Scientist: The target is a response regulator receiver domain-containing protein from Reichenbachiella.

Target sequence: MLRKALIVDDEDDIGLMVSRILTKEGLQAEHVNRIAAAKDKVQDGEYQAYLLDLNLPDGTGFDLIPLIRAQSPNARVIVISAHDGVYEMERVAQEKVHTFIKKPFTKSQIIEAIQGLEVQ

Starting minibinder: MSKLEKAADKLMRVAFTQAMVENDLQMPKNPEEMRAKARAFLRSKGAETYEEVIEVAEKYFEERDLNEIMKKAAKEAIEELRKLVKEENQ

In silico complex, binder last:
Amino acid sequence: MLRKALIVDDEDDIGLMVSRILTKEGLQAEHVNRIAAAKDKVQDGEYQAYLLDLNLPDGTGFDLIPLIRAQSPNARVIVISAHDGVYEMERVAQEKVHTFIKKPFTKSQIIEAIQGLEVQ
Amino acid sequence: MSKLEKAADKLMRVAFTQAMVENDLQMPKNPEEMRAKARAFLRSKGAETYEEVIEVAEKYFEERDLNEIMKKAAKEAIEELRKLVKEENQ
């Protein structure tokens, strides 16, 4: 069974790039561009990794993390964001985000973030 | 931007996305930078007209091992631009 990842980012170019990277690494990848759609995916599917943008048109990506933890306590949460201020980094630590990737990013950073990901 | 310009920019960004992954380049900071770099990429391959954007992008994709996500994105972007170019010429 393939590992699944959900990408939540309002920039479609980022969704395409990250999806392309993950599928070449053998994962199934799905992309949504707002929090509302992400909530539906969290409820409908089981993902081993979530790649979250923080600033979305309908709120903050941080709000997804409690929902993810309720559905998949062991899922890997990766944050990809242009913002790495004190508030963001404190929330990253509090929410036990596995990897924080600051935009702009490279393929290698995405690949490193999903290393050791297990099917659950 | 016009529909034609938007469709051309989309195709150029799809092609540039493949190039970025192949060369481990950084994703641009914002959409304006992404658009500018994608345009420069296609111009460097000789694309100056909308018809040439289609031709150069098609050749670029044919020379590569695209996964299914990139194949779908490329096909949709090419079809959209080709349709609009045809409408412009009528």

All structures and binding outcomes here are computed, and none is measured.

Compared with the starting design, our reference, does the binder mutation M27Q improve binding?

Colleague: No, predicted binding declines sharply. The binder's loop residue M27 lies against target D13, I14, M17 and F105, and forms a backbone hydrogen bond with F105. With glutamine, no reliable bound structure emerges. A polar amide probably suits this largely hydrophobic patch poorly.

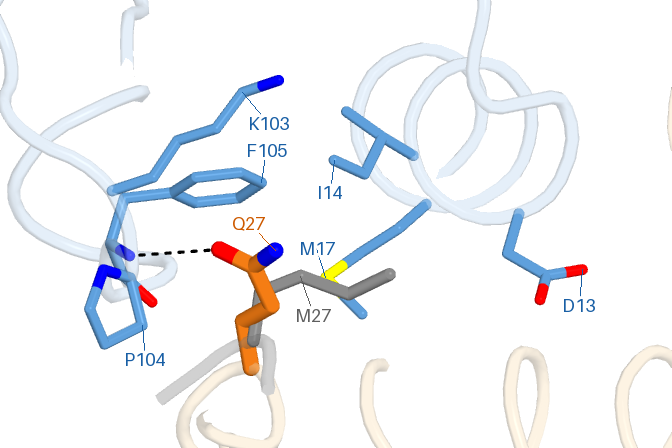
M27Q near target I14, M17 and F105, with the old side chain gray, the new one orange and target residues blue. Each close-up shows one of several predicted models, with close polar atoms joined by dashes; some don't hold up in repeat predictions, and the text doesn't count them.

Scientist: Can I order P28I with N67E without losing binding?

Colleague: No, binding is expected to drop steeply. Binder P28 has no lasting target contact, while N67, in another loop, hydrogen-bonds to target T23 and the backbone of R20. Glutamate's side chain cannot donate such bonds, and removing proline may loosen its loop, so either could be responsible.

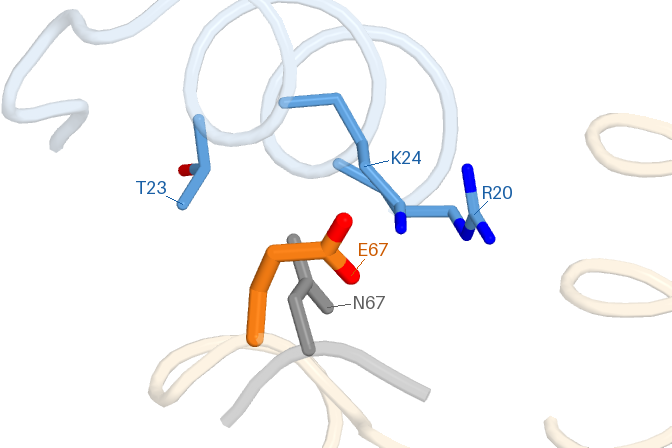
N67E beside target R20, T23 and K24.

Scientist: Would the binder do better or worse after N23E and M70F?

Colleague: Neither, predicted binding is similar, so the reference stays. Binder position 23, in helix 1, makes no consistent contact either way. In helix 4, M70 touches target L16 and R20, whereas phenylalanine keeps only L16. Binder M27 also loses its contact with target D13.

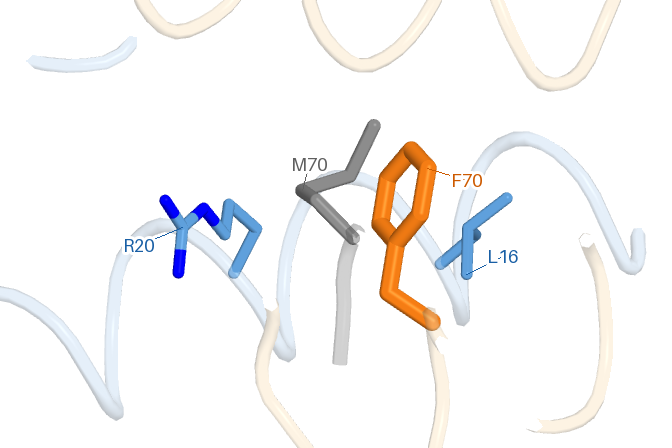
M70F beside target L16 and R20.

Scientist: How would you characterise Q18E with D24Q?

Colleague: Impaired binding, by prediction. At binder position 18, in helix 1, a hydrogen bond to target R20 becomes a salt bridge. The loop's D24, however, hydrogen-bonds to target S108 and the backbones of K107 and S108, while glutamine merely rests against K107. That loss may outweigh the new charge pair.

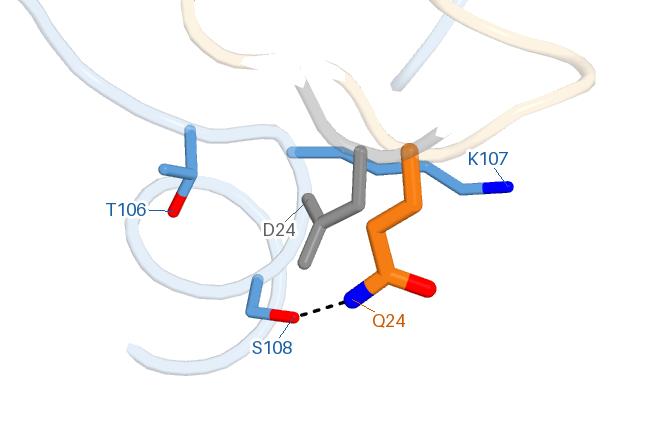
D24Q near target T106, K107 and S108.

Scientist: Does M34K improve on the reference?

Colleague: No, modelled binding falls a long way. M34, in binder helix 2, sits against target D13. Lysine might seem a natural partner for aspartate, but the variant has no dependable placement. Methionine's nonpolar packing may matter more than a possible salt bridge.

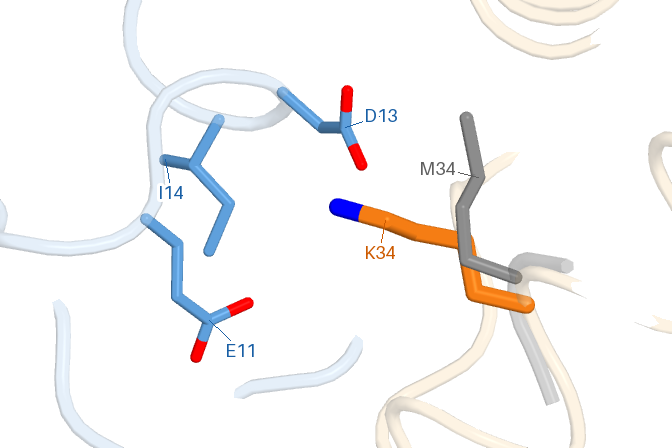
M34K laid onto the earlier design's pose, near target E11, D13 and I14.

Scientist: Is M70L safe to order?

Colleague: No, a large loss is predicted. Leucine is hydrophobic too, but its shorter, branched shape may not reproduce methionine's fit against target L16 and R20.

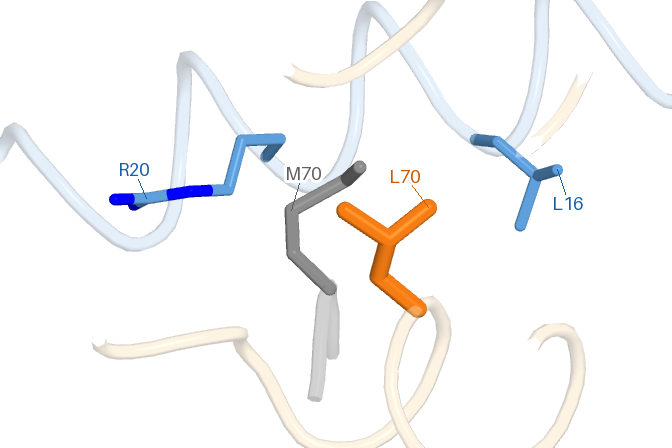
M70L with target L16 and R20.

Scientist: Better or worse after Q26P?

Colleague: Better, according to the prediction, and this becomes the reference. Like glutamine, proline in this binder loop touches target P104 and T106, and binder P31 gains a contact with target E11. Proline restricts the backbone, so it may hold the loop in a shape that suits the target.

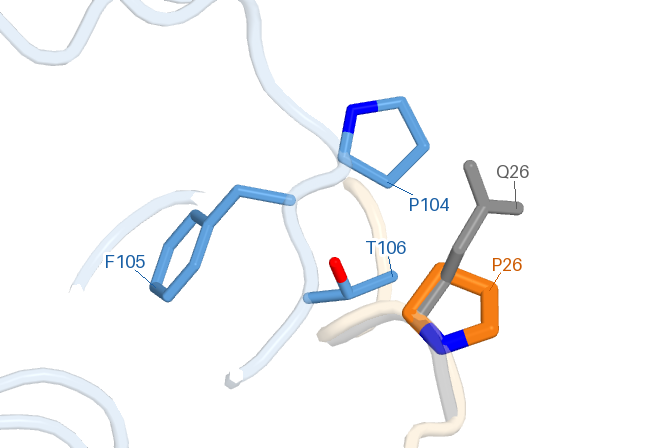
Q26P near target P104, F105 and T106.

Scientist: What is the outcome of adding Q18F and M27Q?

Colleague: Severely impaired binding is predicted. Binder Q18 only grazes target R20 in this reference, whereas M27 still occupies the target patch around I14, M17 and F105. Given the first round, M27Q is a plausible cause, but this pair cannot reveal what Q18F does.

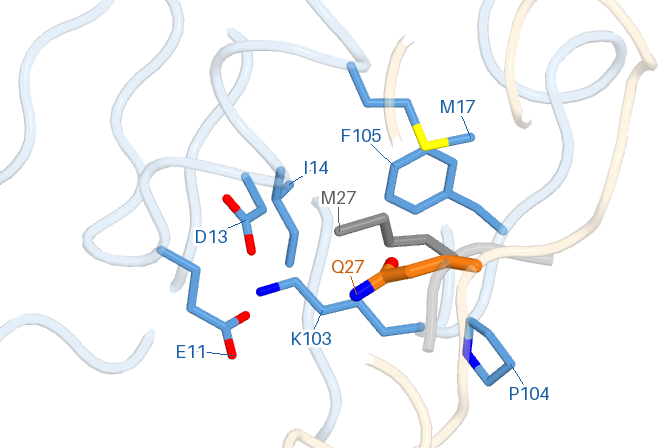
M27Q among target D13, I14, M17 and F105.

Scientist: Does M70F alone improve on the reference?

Colleague: No, computed binding declines greatly. Methionine's packing against target L16 and R20 gives way to an uncertain complex. M70F is tolerated alongside N23E in the starting design, so its effect seems to depend on the rest of the binder. The contacts don't explain why.

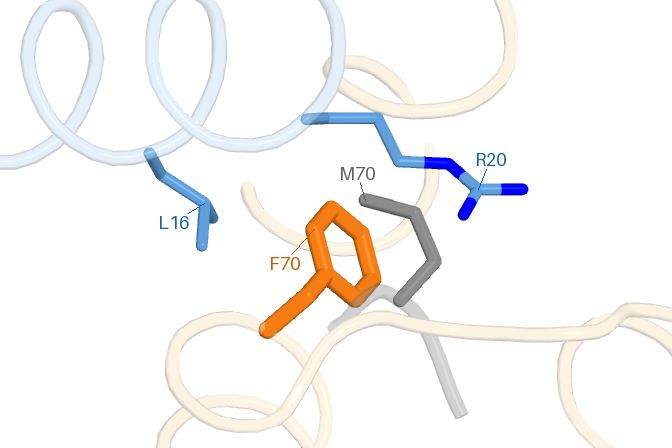
M70F next to target L16 and R20.

Scientist: Can I order Q18K with P26M and keep binding?

Colleague: No, expect a steep drop. Lysine puts a positive charge near target R20, which may repel it. Methionine replaces the rigid proline against target P104 and T106, perhaps loosening the binder loop. This round cannot separate the two.

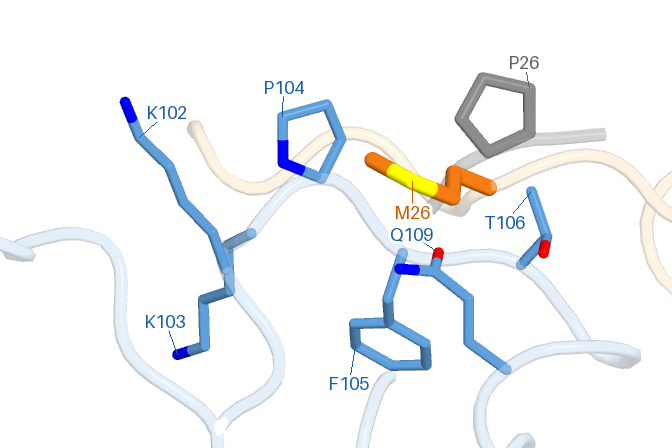
P26M laid onto the earlier design's pose, near target P104, F105 and T106.

Scientist: Would T17A with V21E bind better or worse?

Colleague: Much worse, in the prediction. Both sit in binder helix 1, where T17 touches target L16 and M17, and V21 touches target M17 and R20. Alanine offers less packing surface, and glutamate brings charge beside a hydrophobic residue. Either might disrupt the fit.

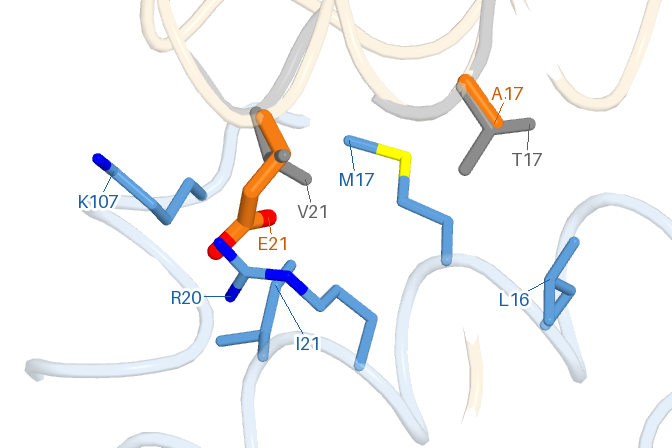
V21E and T17A laid onto the earlier design's pose, near target L16, M17 and R20.

Scientist: Characterise T17V for me.

Colleague: Heavily impaired binding, as modelled. Valine is about threonine's size and looks suited to target L16 and M17, so the contacts don't account for this. Threonine's hydroxyl may have a role they miss.

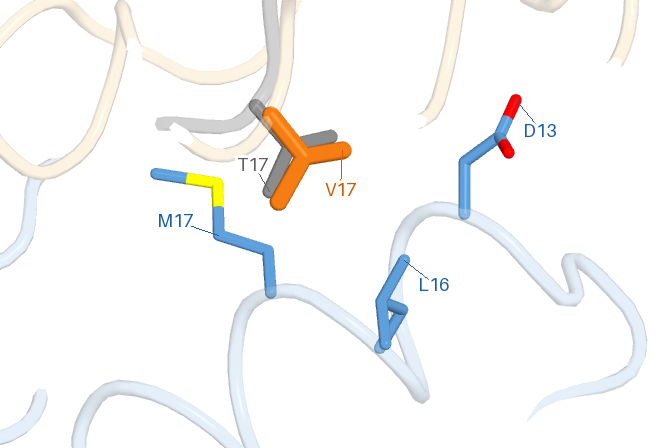
T17V near target D13, L16 and M17.

Scientist: Do V21W and N67Y improve binding?

Colleague: No, predicted binding is far weaker. Tryptophan may be too bulky for valine's place against target M17 and R20, and tyrosine may break the hydrogen bond from binder N67 to target T23. With no trustworthy bound structure, both remain guesses.

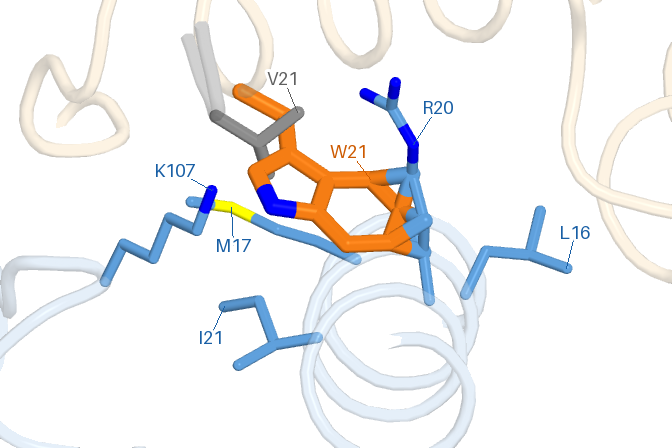
V21W near target M17, R20, I21 and K107.

Scientist: Could I order D24G without worry?

Colleague: No, a major loss is expected. Glycine removes the carboxylate that accepts hydrogen bonds from target K107 and S108, and it may also make the binder loop too flexible.

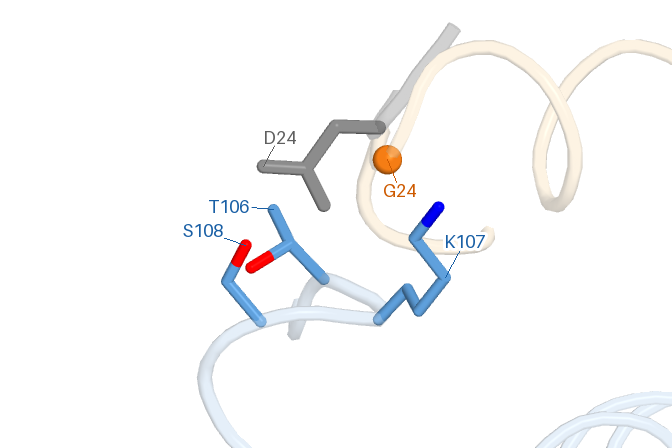
D24G laid onto the earlier design's pose, near target T106, K107 and S108.

Scientist: With Q26P in place, is M27Q alone better or worse?

Colleague: Far worse again, by prediction. Glutamine could in principle keep the backbone hydrogen bond to target F105, which points to methionine's hydrophobic contacts with target I14, M17 and F105 as the likely loss.

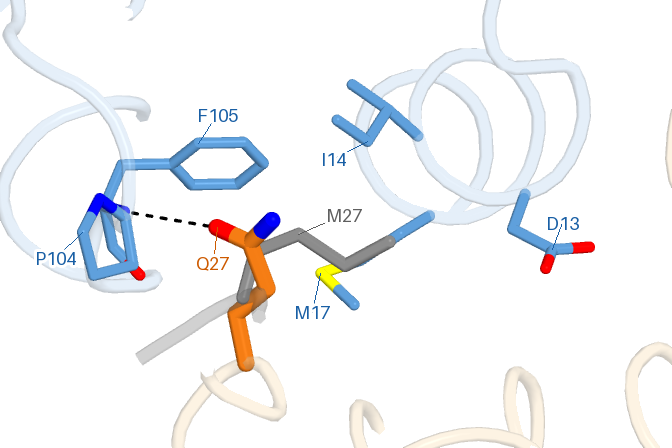
M27Q beside target I14, M17, P104 and F105.

Scientist: How does V14F turn out?

Colleague: Modelled binding is greatly impaired. V14, in binder helix 1, meets target L16, as do binder T17, M70 and A73. There may be no room for a ring at this point in the cluster.

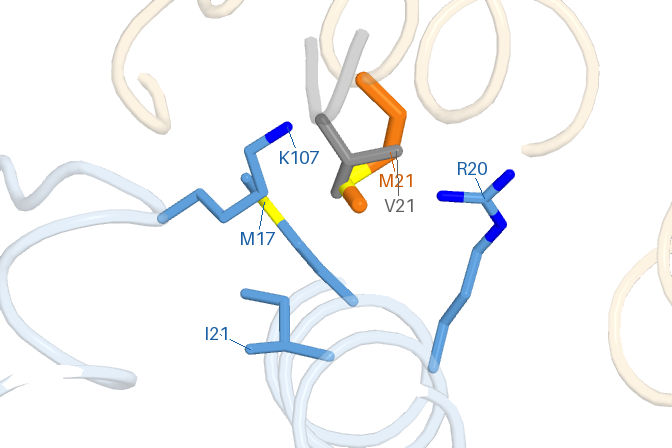
V21M near target M17, R20, I21 and K107.

Scientist: And does V21M with P31R improve on the reference?

Colleague: No, predicted binding falls sharply. Methionine is longer than the valine fitted against target M17 and R20. Arginine could pair with target E11, but it replaces a proline that already touches E11 and may help shape binder helix 2. Neither mutation is isolated here.

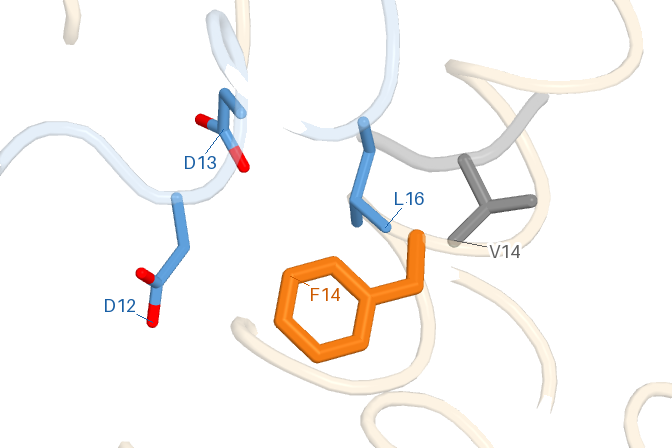
V14F near target D12, D13 and L16.

Scientist: Can I order Q18F with M70F without losing binding?

Colleague: Yes, binding is predicted to improve, and this becomes the reference. Binder F18 lies against target R20, which glutamine only brushes, while F70 touches both L16 and R20. Aromatic rings are good partners for arginine's flat, charged end. Elsewhere, binder E22 gains salt bridges to target R20 and K24, and binder M27 reaches target P104, although binder D24 loses its hydrogen bonds to target K107 and S108. Since M70F alone fares badly, F18 appears to change how F70 is accommodated, but the effect of Q18F alone is unknown.

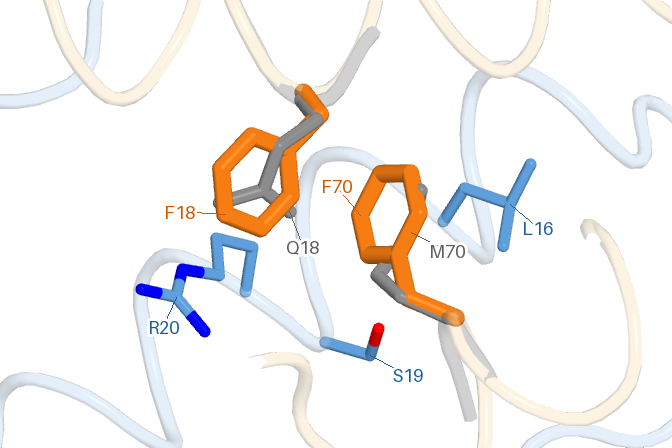
M70F and Q18F, with the old binder laid onto the new pose, near target L16, S19 and R20.

Scientist: Which design is best overall?

Colleague: The one carrying Q18F, Q26P and M70F, which is predicted to bind far better than the start, with a confidently modelled interface.

Final sequence: MSKLEKAADKLMRVAFTFAMVENDLPMPKNPEEMRAKARAFLRSKGAETYEEVIEVAEKYFEERDLNEIFKKAAKEAIEELRKLVKEENQ

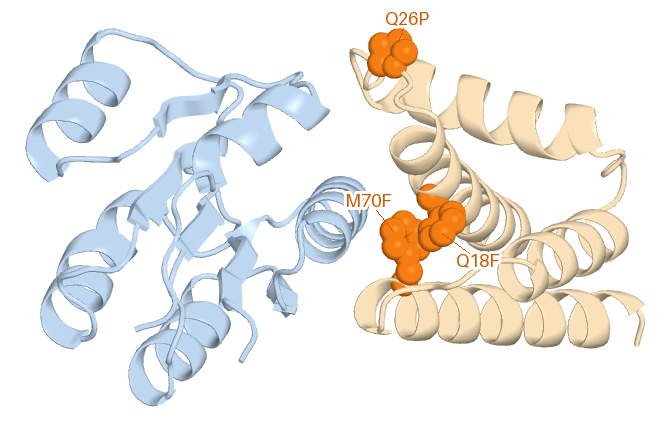
The whole final complex, with the target pale blue, the binder pale orange and side chains that differ from the start as orange spheres.

Scientist: So what does this target want from a binder?

Colleague: The predictions favor a close fit over the target helix bearing L16, M17 and R20. Compact binder residues V14, T17 and V21 cover it, helped by M20 and A73. In the following binder loop, they favor proline at 26 and methionine at 27, which reaches target I14, M17, P104 and F105.

Around target R20, they favor binder F18 and F70 together, with acidic E22 and hydrogen-bonding N67. Target D13 takes a salt bridge from binder R13 and packing from M34.

On the binder, the predictions argue against glutamine at 27, lysine at 34, a bulky ring at 14, and even the mild-looking T17V and M70L. Larger or charged residues at 21 also fare badly, though always alongside another mutation. Replacing D24 looks risky where its hydrogen bonds form, although the best design does without them. Finally, judge mutations in combination, since M70F is predicted to harm binding alone yet belongs to the best design.